# Reading antibody mutants against an alphaproteobacterial translational machinery protein

The target is a translational machinery protein from Alphaproteobacteria, or possibly one domain of it: MSHHFHAVVWIDHHEARILEFNADDAKTDKVVLKHAATRKHAQFSGHASWRASEDTGFFDEVAAKLEGIGEILIVGPANAKLGFLKRLQAKHGSVADHVVGIETVDHPGDGELLNYAKAYFRKADRMLPQVD

The starting antibody Fv, numbered sequentially along each chain: VH: QVQLVQSGAEVKKPGASVKVSCKASGYTFTNHFINWVRQAPGQGLEWMGDIIPGDGDTQYDKKFQGRVTMTRDTSISTAYMELSRLRSDDTAVYYCARIDRPKKFNYFMDVWGQGTTVTVSS VL: DIQMTQSPSFLSASVGDRVTITCRASQGIIYNLAWYQQKPEKAPKRLIYAADTLDSGVPSRFSGSGSGTEFTLTISSLQPEDFATYYCQQRGFFIETFGQGTKLEIK

Computed backbone of the complex, before any changes:
């Protein structure tokens, strides 16, 4: 099992893309998770509340892929990233404690996402948090 | 008491440069980023960029790339913003502001300088 | 690029009125939103950060709410000192965007 210190998760209501890397290593691992509701066939449905309950299962699956990561950046275009963060805080405290940022990022390619995440972690390491 | 004190008003001709200073006091200068924001007369606020005083690293809004340079001198806790090739539409009040991190994910300006009026006229 | 649109751009109200100013983001943001008050010839003053957290020393008649794409600033009972221009601001780690402002004037 690969040990990467950094991960970026791009997430919307349909999928999550996880890029894992170390700051001084050229290797990058990619994991793609599709929301189960996205795989359902073309039956027309008004099951908005049913979709909402399926989000927690999807978020739990994404959380499982982030176990053991040292620093996590969550990004995405819309509200799925907030739902994911709330789920992590409620049910996956070991992962939530390692989230260092959450940002709005539209639909990037993998190279753009990796470059964004590397720049983010580099800058964040130089801004000291306020001491409680 | 945390303070940011800026240099005085400037009158410049088109094509010139201006360098505005922002002296910080009452906190550890290298623990916070410094933002630069301007406001043309009767207009809204416009972000220009920021600087990390600890190592001098900067980022600039695309509008100002190639014309703005942000620097600092940590020995006197002072940040600088220089804008070159001035045009009449660069007439504005220029503010520095400290970026605060009150919580893990929160980066917002909490202390502003008093502003520096730069007038660009022929 | 995330655009921030405030409404209304101009608001006329009387002392004691309840006022609501809205700010809409072009894309989903989270709680990365702040509200600032600016009086003529003064630097802006932060009122609210993280969408709903009131800054120290700001009167309790100010409140913020919202998430995602819609955010509101509410003043429950206007006072004479509240007539000012109000700005929302979205803060990404690398890019900041301000709304165009809402000028609140006495009727």
């Amino acid at each position: 099992m690969s040990h990467h210190f950094h991960a970026v998760v791009w997430i919307d209501h349909h999928e999550a893309r996880i890029l894992e890397f170390n700051a001084d290593d050229a290797k990058t691992d990619k994991v793609v998770l599709k929301h189960a509701a996205t795989r359902k066939h073309a039956q027309f449905s008004g099951h908005a509340s049913w979709r909402a309950s399926e989000d927690t299962g999807f978020f739990d699956e994404v959380a499982a892929k982030l176990e053991g990561i040292g620093e996590i950046l969550i990004v995405g275009p819309a509200n799925a990233k907030l739902g994911f963060l709330k789920r992590l805080q409620a049910k996956h405290g070991s992962v939530a404690d390692h989230v260092v940022g959450i940002e709005t990022v539209d639909h990037p390619g993998d190279g753009e996402l990796l470059n964004y995440a590397k720049a983010y972690f580099r800058k964040a390491d130089r801004m000291l948090p306020q001491v409680d | 008491q945390v303070q940011l004190v800026q240099s005085g008003a400037e009158v410049k001709k088109p094509g010139a440069s201006v360098k505005v200073s922002c002296k910080a006091s009452g906190y550890t200068f290298t623990n916070h980023f410094i933002n630069w924001v301007r406001q043309a007369p009767g207009q809204g606020l416009e972000w220009m960029g920021d600087i990390i005083p600890g190592d001098g690293d900067t980022q600039y809004d695309k509008k100002f790339q190639g014309r703005v340079t942000m620097t600092r001198d940590t020995s006197i806790s002072t940040a600088y913003m220089e804008l070159s090739r001035l045009r009449s539409d660069d007439t504005a009040v220029y503010y520095c502001a400290r970026i605060d991190r009150p919580k893990k994910f929160n980066y917002f300006m909490d202390v502003w300088g008093q502003g520096t009026t730069v007038t660009v006229s022929s | 690029d995330i655009q921030m649109t405030q409404s209304p751009s101009f608001l006329s109200a009387s002392v004691g009125d309840r006022v609501t100013i809205t700010c809409r983001a072009s894309q989903g943001i989270i709680y990365n939103l702040a509200w600032y008050q600016q009086k003529p010839e003064k630097a802006p003053k932060r009122l609210i950060y993280a969408a709903d957290t009131l800054d120290s020393g700001v009167p309790s008649r100010f409140s913020g709410s919202g998430s995602g794409t819609e955010f509101t600033l509410t003043i429950s009972s206007l006072q004479p000192e509240d007539f000012a221009t109000y700005y929302c601001q979205q803060r990404g780690f690398f890019i900041e965007t301000f709304g165009q402002g809402t000028k609140l004037e006495i009727k």

Every structure and binding outcome described here is a computational prediction, not a measurement.

## 1. VH D55G + VL I30L

Does VH D55G + VL I30L raise predicted binding over the starting design? It doesn't; it lowers it. In the starting design, VH Asp55 in CDR-H2 forms a salt bridge with target Arg126, while VL Ile30 in CDR-L1 rests against target Lys81, Leu82 and Ile102. Glycine removes the charge, and leucine branches differently from isoleucine. The mutant cannot be placed reliably on the target, and either mutation could be responsible. Neither is kept.

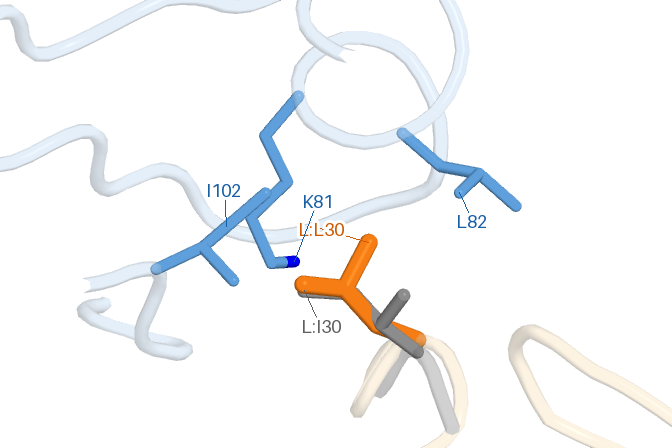
VL I30L is overlaid on the earlier pose near target Lys81, Leu82 and Ile102, with the old side chain gray, the new one orange and target residues blue. These views use one predicted model apiece and draw its polar contacts as dashes; a bond that most other predictions lack is treated as absent in the text.

## 2. VH D57P+R101F

Is predicted binding worse or better with VH D57P+R101F? Worse. VH Asp57 in CDR-H2 pairs with target Arg122 and Arg126, and VH Arg101 in CDR-H3 contacts target Met127, Pro129 and Gln130. The mutations remove both charges, and proline also constrains the backbone. No dependable complex emerges to show which change matters, so the starting design stays.

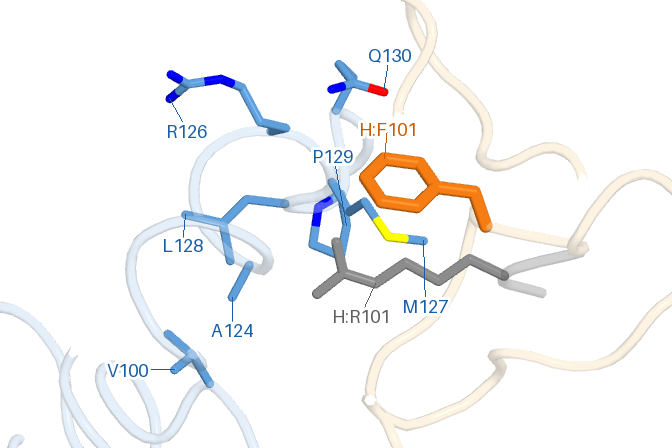
VH R101F is shown with target residues including Met127, Pro129 and Gln130.

## 3. VL I30A

Does VL I30A make the antibody less effective at binding? No, it is predicted to be far more effective. Where isoleucine touches target Lys81, Leu82 and Ile102, alanine touches only Ile102.

Elsewhere, VH Tyr107 gains a hydrogen bond to the backbone of target Val100, VL Asn32 gains one to target Glu103, and VL Tyr31 reaches target Leu85. Hydrogen bonds to target Val99 and Pro77 disappear, as does the contact between VH Ile52 and target Lys123. The smaller side chain probably lets the antibody settle more comfortably along the target strand containing Ile102. This mutant becomes the best design so far.

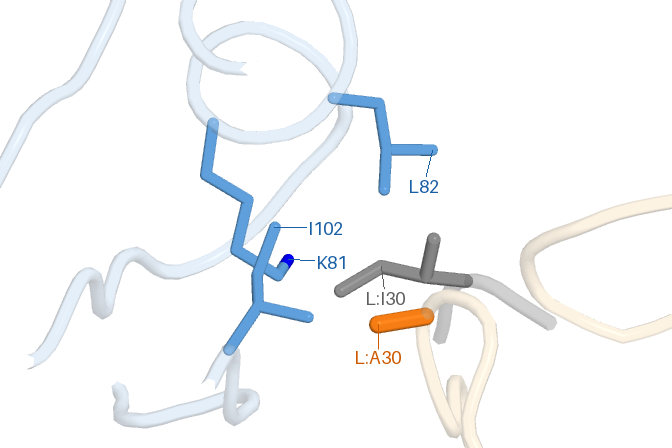
VL I30A is shown beside target Lys81, Leu82 and Ile102.

## 4. VH F105V + VL A30H

How would you characterise the outcome of VH F105V + VL A30H? Predicted binding is greatly impaired. VH Phe105 in CDR-H3 covers a hydrophobic patch of target Leu85, Val99, Gly101 and Ile102, and VL Ala30 also meets Ile102. Valine may cover too little of the patch, while histidine may crowd the strand. The mutant yields no trustworthy pose for checking either idea, and it is dropped.

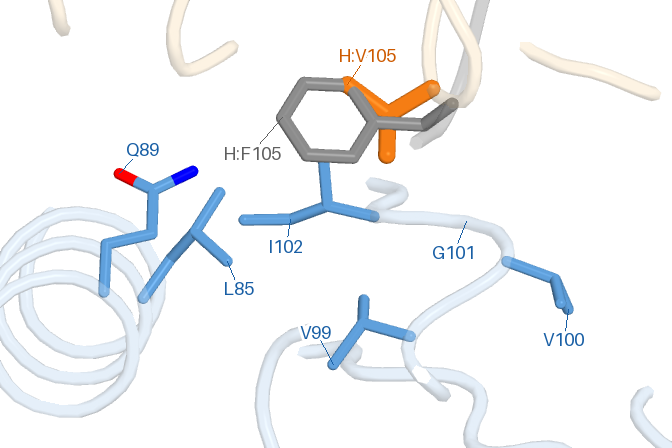
VH F105V is shown with target Leu85, Gln89 and Val99 through Ile102.

## 5. VL G28K+Y31R

True or false: VL G28K+Y31R is expected to outperform the best design so far? False, it is expected to bind far less well. In CDR-L1, the backbone of VL Gly28 hydrogen-bonds to target Thr104, and VL Tyr31 lies against target Leu82 and Leu85. Two long, positive side chains may suit these leucines and the nearby target Lys81 poorly, although the mutant's placement is too uncertain to tell. Both mutations are discarded.

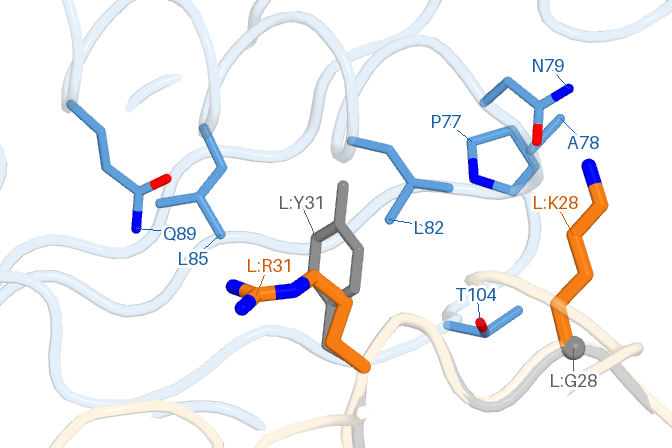
VL G28K+Y31R is overlaid on the earlier pose, with target residues including Leu82, Leu85 and Thr104.

## 6. VH F33S+R98Y

Which is predicted to bind more tightly, VH F33S+R98Y or the best design so far? The best design so far, which therefore stays. VH Phe33 in CDR-H1 spans target Lys123, Arg126 and Met127, whereas serine only grazes Met127. Despite new contacts with target Val100 and Leu128, salt bridges vanish between VH Asp57 and target Arg126, and between VL Arg91 and target Glu103.

VH position 98 has no consistent target contact as arginine or tyrosine, but it could influence the shape of CDR-H3. The loss cannot be assigned to serine alone.

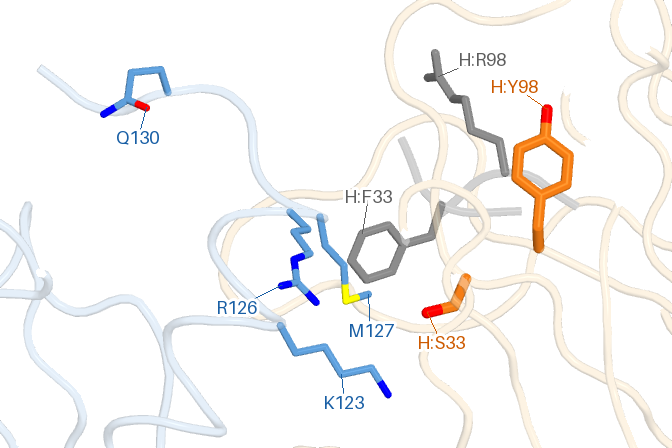
VH F33S+R98Y is shown with target Lys123, Arg126, Met127 and Gln130.

## 7. VH I52Y + VL Y31I

Does VH I52Y + VL Y31I raise predicted binding? It does. VH position 52 in CDR-H2 touches target Arg126 before and after, but tyrosine offers a flat ring that can suit arginine's charged group. VL position 31 trades the target's helical Leu82 and Leu85 for Ile102 on the strand, a natural hydrophobic partner for isoleucine. Either change may supply the gain, and both are carried forward.

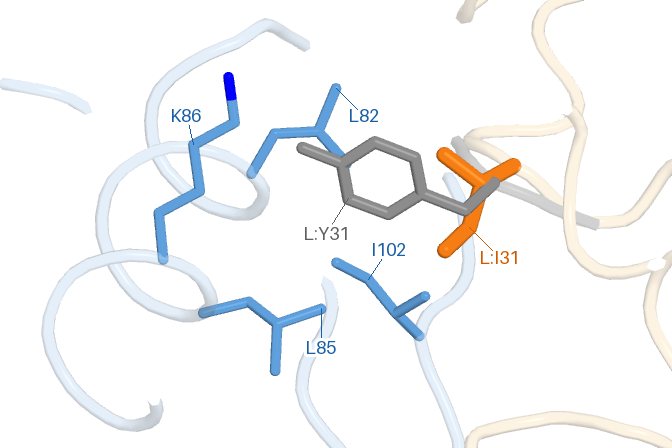
VL Y31I is shown with target Leu82, Leu85, Lys86 and Ile102.

## 8. VH Y52F+R101N

Is modelled binding worse or better with VH Y52F+R101N? Neither; it is about the same. VH Phe52 still leans on target Arg126, suggesting that the tyrosine hydroxyl is dispensable. VH Arg101 rests on target Pro129, whereas asparagine only brushes Pro129, Gln130 and Asp132. Unless the two changes offset each other, that loop contact contributes little. Neither is adopted.

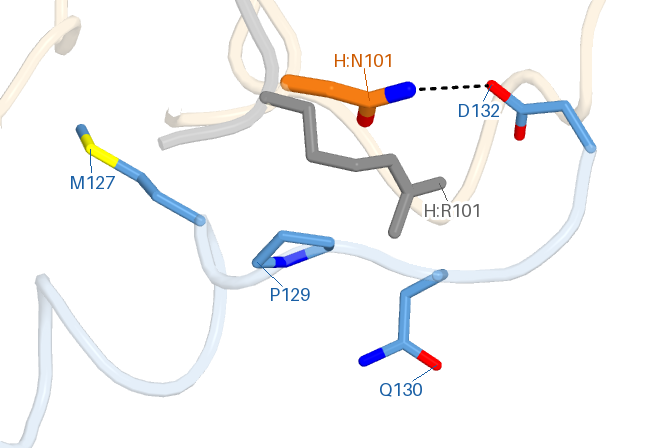
VH R101N is shown with target Met127, Pro129, Gln130 and Asp132.

## 9. VH Q59E+R101Y

Does VH Q59E+R101Y render the antibody less effective? No; it is predicted to bind about equally well. In CDR-H2, VH Gln59 hardly reaches target Lys123, while glutamate forms a salt bridge with it. VH Tyr101 keeps the contact with target Pro129 and adds Leu128. Extra contacts need not pay, perhaps because charged groups must give up water to pair. The best design so far is unchanged.

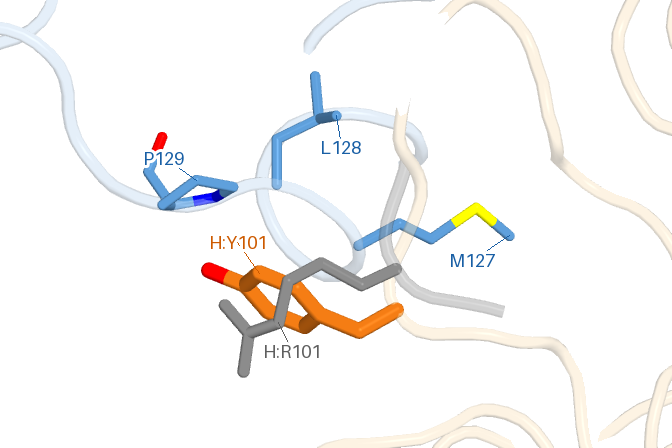
VH R101Y is shown beside target Met127, Leu128 and Pro129.

## 10. VH D57E

What is the binding outcome of VH D57E? Predicted binding is essentially unchanged. Aspartate here pairs with target Arg126, and the longer glutamate reaches both Arg122 and Arg126. The added bridge may only repay the cost of ordering a more flexible side chain. Aspartate stays.

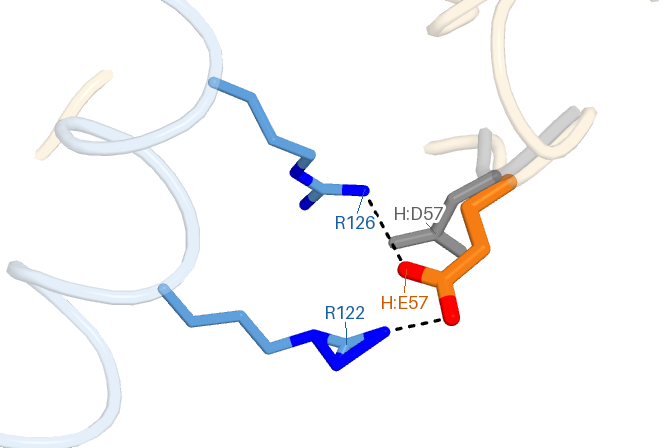
VH D57E is shown with target Arg122 and Arg126.

## 11. VH D50W+F105I

True or false: VH D50W+F105I would beat the best design so far? False, it is predicted to bind less well. VH Asp50 in CDR-H2 forms a salt bridge with target Lys123. Tryptophan merely lies against that lysine, which also loses its contact with VH Phe33. At VH position 105, isoleucine retains target Val99, Val100 and Gly101 but misses Leu85, which phenylalanine reaches. Added bulk at the first site or shorter reach at the second could explain the decline. Both mutations are left behind.

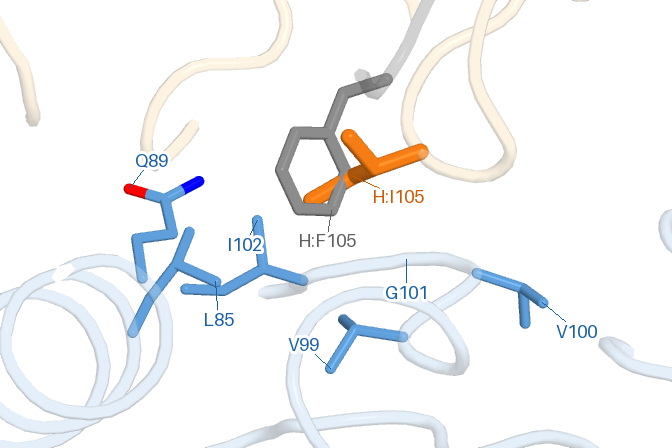
VH F105I is shown with target Leu85, Gln89 and Val99 through Ile102.

## 12. VL R91K+E96Y

Between VL R91K+E96Y and the best design so far, which is expected to bind more tightly? The mutant. In CDR-L3, VL Arg91 only skims target Glu103 and Tyr120, whereas lysine makes a salt bridge with the first and a hydrogen bond with the second. VL Asn32 gives up its own bond to that glutamate.

Lysine's fit is the visible explanation. VL position 96 has no lasting target contact either way, but removing its negative charge could help indirectly. Both mutations are carried forward.

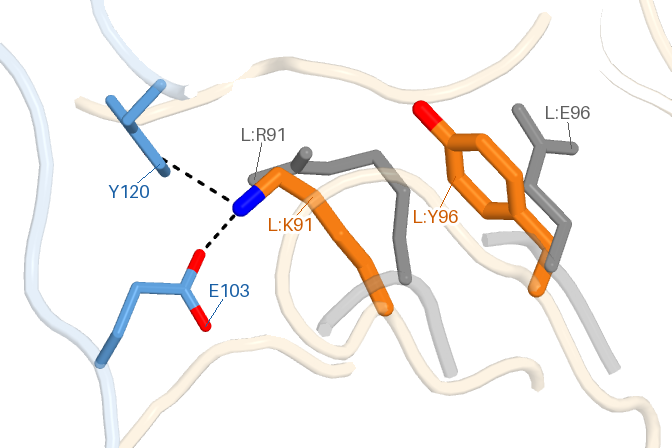
VL R91K+E96Y is shown with target Glu103 and Tyr120.

## 13. VL G28D

Does VL G28D strengthen binding? It doesn't; predicted binding is roughly flat. Aspartate preserves glycine's backbone hydrogen bond to target Thr104, adds another hydrogen bond and packing there, and forms a salt bridge with target Lys81. These contacts do not explain the lack of gain. Glycine is retained.

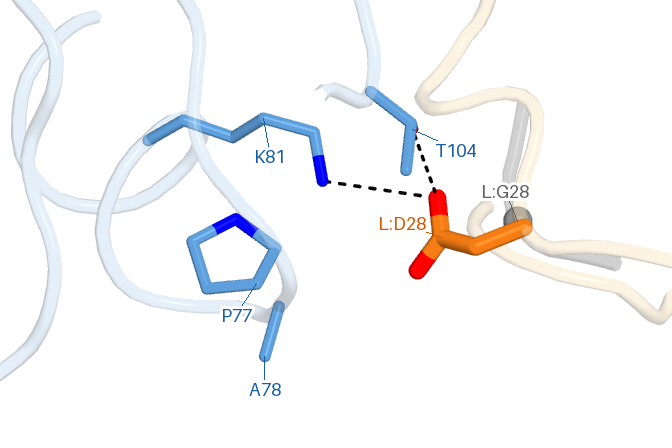
VL G28D is shown with target Pro77, Ala78, Lys81 and Thr104.

## 14. VH F33T

Is computed binding worse or better with VH F33T? Neither; it hardly moves. The ring's contacts with target Lys123, Arg126 and Met127 give way to a backbone hydrogen bond with Arg126. VH Asp50 loses its salt bridge, and VH Pro102 leaves target Met127, but VH His32, Ile99 and Arg101 all gain contacts with that methionine. This rearrangement appears to compensate, so the ring seems replaceable. The mutation is not adopted.

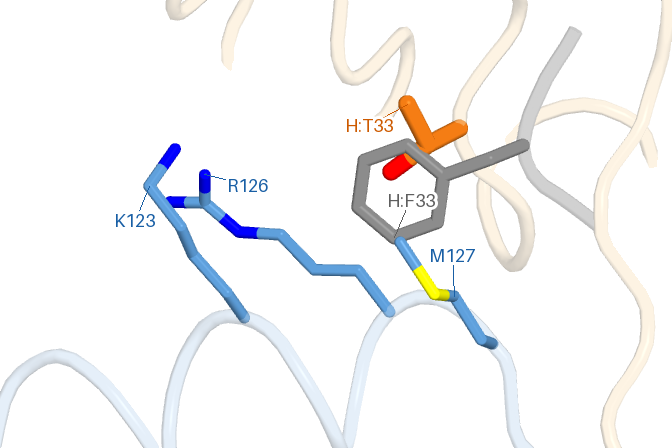
VH F33T is shown beside target Lys123, Arg126 and Met127.

## 15. VL N32R

Does VL N32R make the antibody less effective at binding? Yes, it is predicted to be far less effective. VL Asn32 in CDR-L1 hydrogen-bonds to the backbone of target Ile102. Arginine is probably too long for such a close approach to the strand, though the mutant gives no reliable complex to confirm this. Asparagine stays.

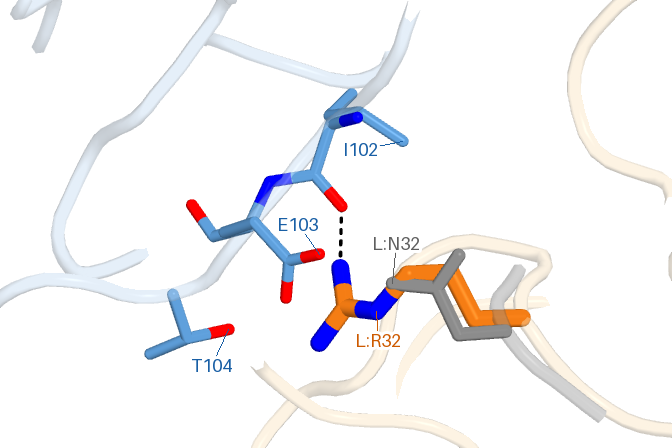
VL N32R is shown with target Ile102, Glu103 and Thr104.

## What this target wants from a binder

The best design overall is mutant 12, which carries VH I52Y and VL I30A+Y31I+R91K+E96Y and is predicted to bind far better than the start.

Its sequence is: VH: QVQLVQSGAEVKKPGASVKVSCKASGYTFTNHFINWVRQAPGQGLEWMGDIYPGDGDTQYDKKFQGRVTMTRDTSISTAYMELSRLRSDDTAVYYCARIDRPKKFNYFMDVWGQGTTVTVSS VL: DIQMTQSPSFLSASVGDRVTITCRASQGIAINLAWYQQKPEKAPKRLIYAADTLDSGVPSRFSGSGSGTEFTLTISSLQPEDFATYYCQQKGFFIYTFGQGTKLEIK

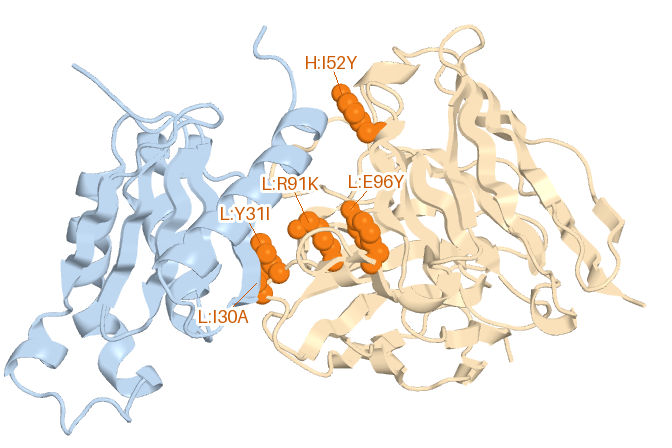
The final complex shows the target in pale blue and the antibody in pale orange, with side chains that differ from the start as orange spheres.

Along the target strand from Gly101 to Thr104, the predictions favor a close fit: small alanine at VL 30, hydrophobic isoleucine at VL 31 and short, hydrogen-bonding asparagine at VL 32. Single mutations support the choices at VL 30 and 32, while isoleucine is tested only as part of a pair. Paired mutations also favor lysine at VL 91 between target Glu103 and Tyr120, alongside tyrosine at VL 96, and phenylalanine at VH 105 reaching target Leu85.

On the target helix bearing Lys123 and Arg126, the favored design offers an aromatic ring at VH 52 and acidic side chains at VH 50, 55 and 57, though not every salt bridge appears essential. VH Tyr107 and VL Phe93 and Phe94 add aromatic packing that no mutant tests. VH 33, VH 101 and VL 28 tolerate some variety.

The predictions argue against bulk at VL 30 and arginine at VL 32. Less certainly, they discourage positive charges at VL 28 and 31, a smaller side chain at VH 105 and removal of the CDR-H2 acids. They favor side chains that fit the available space, and often give no reward for extra contacts alone.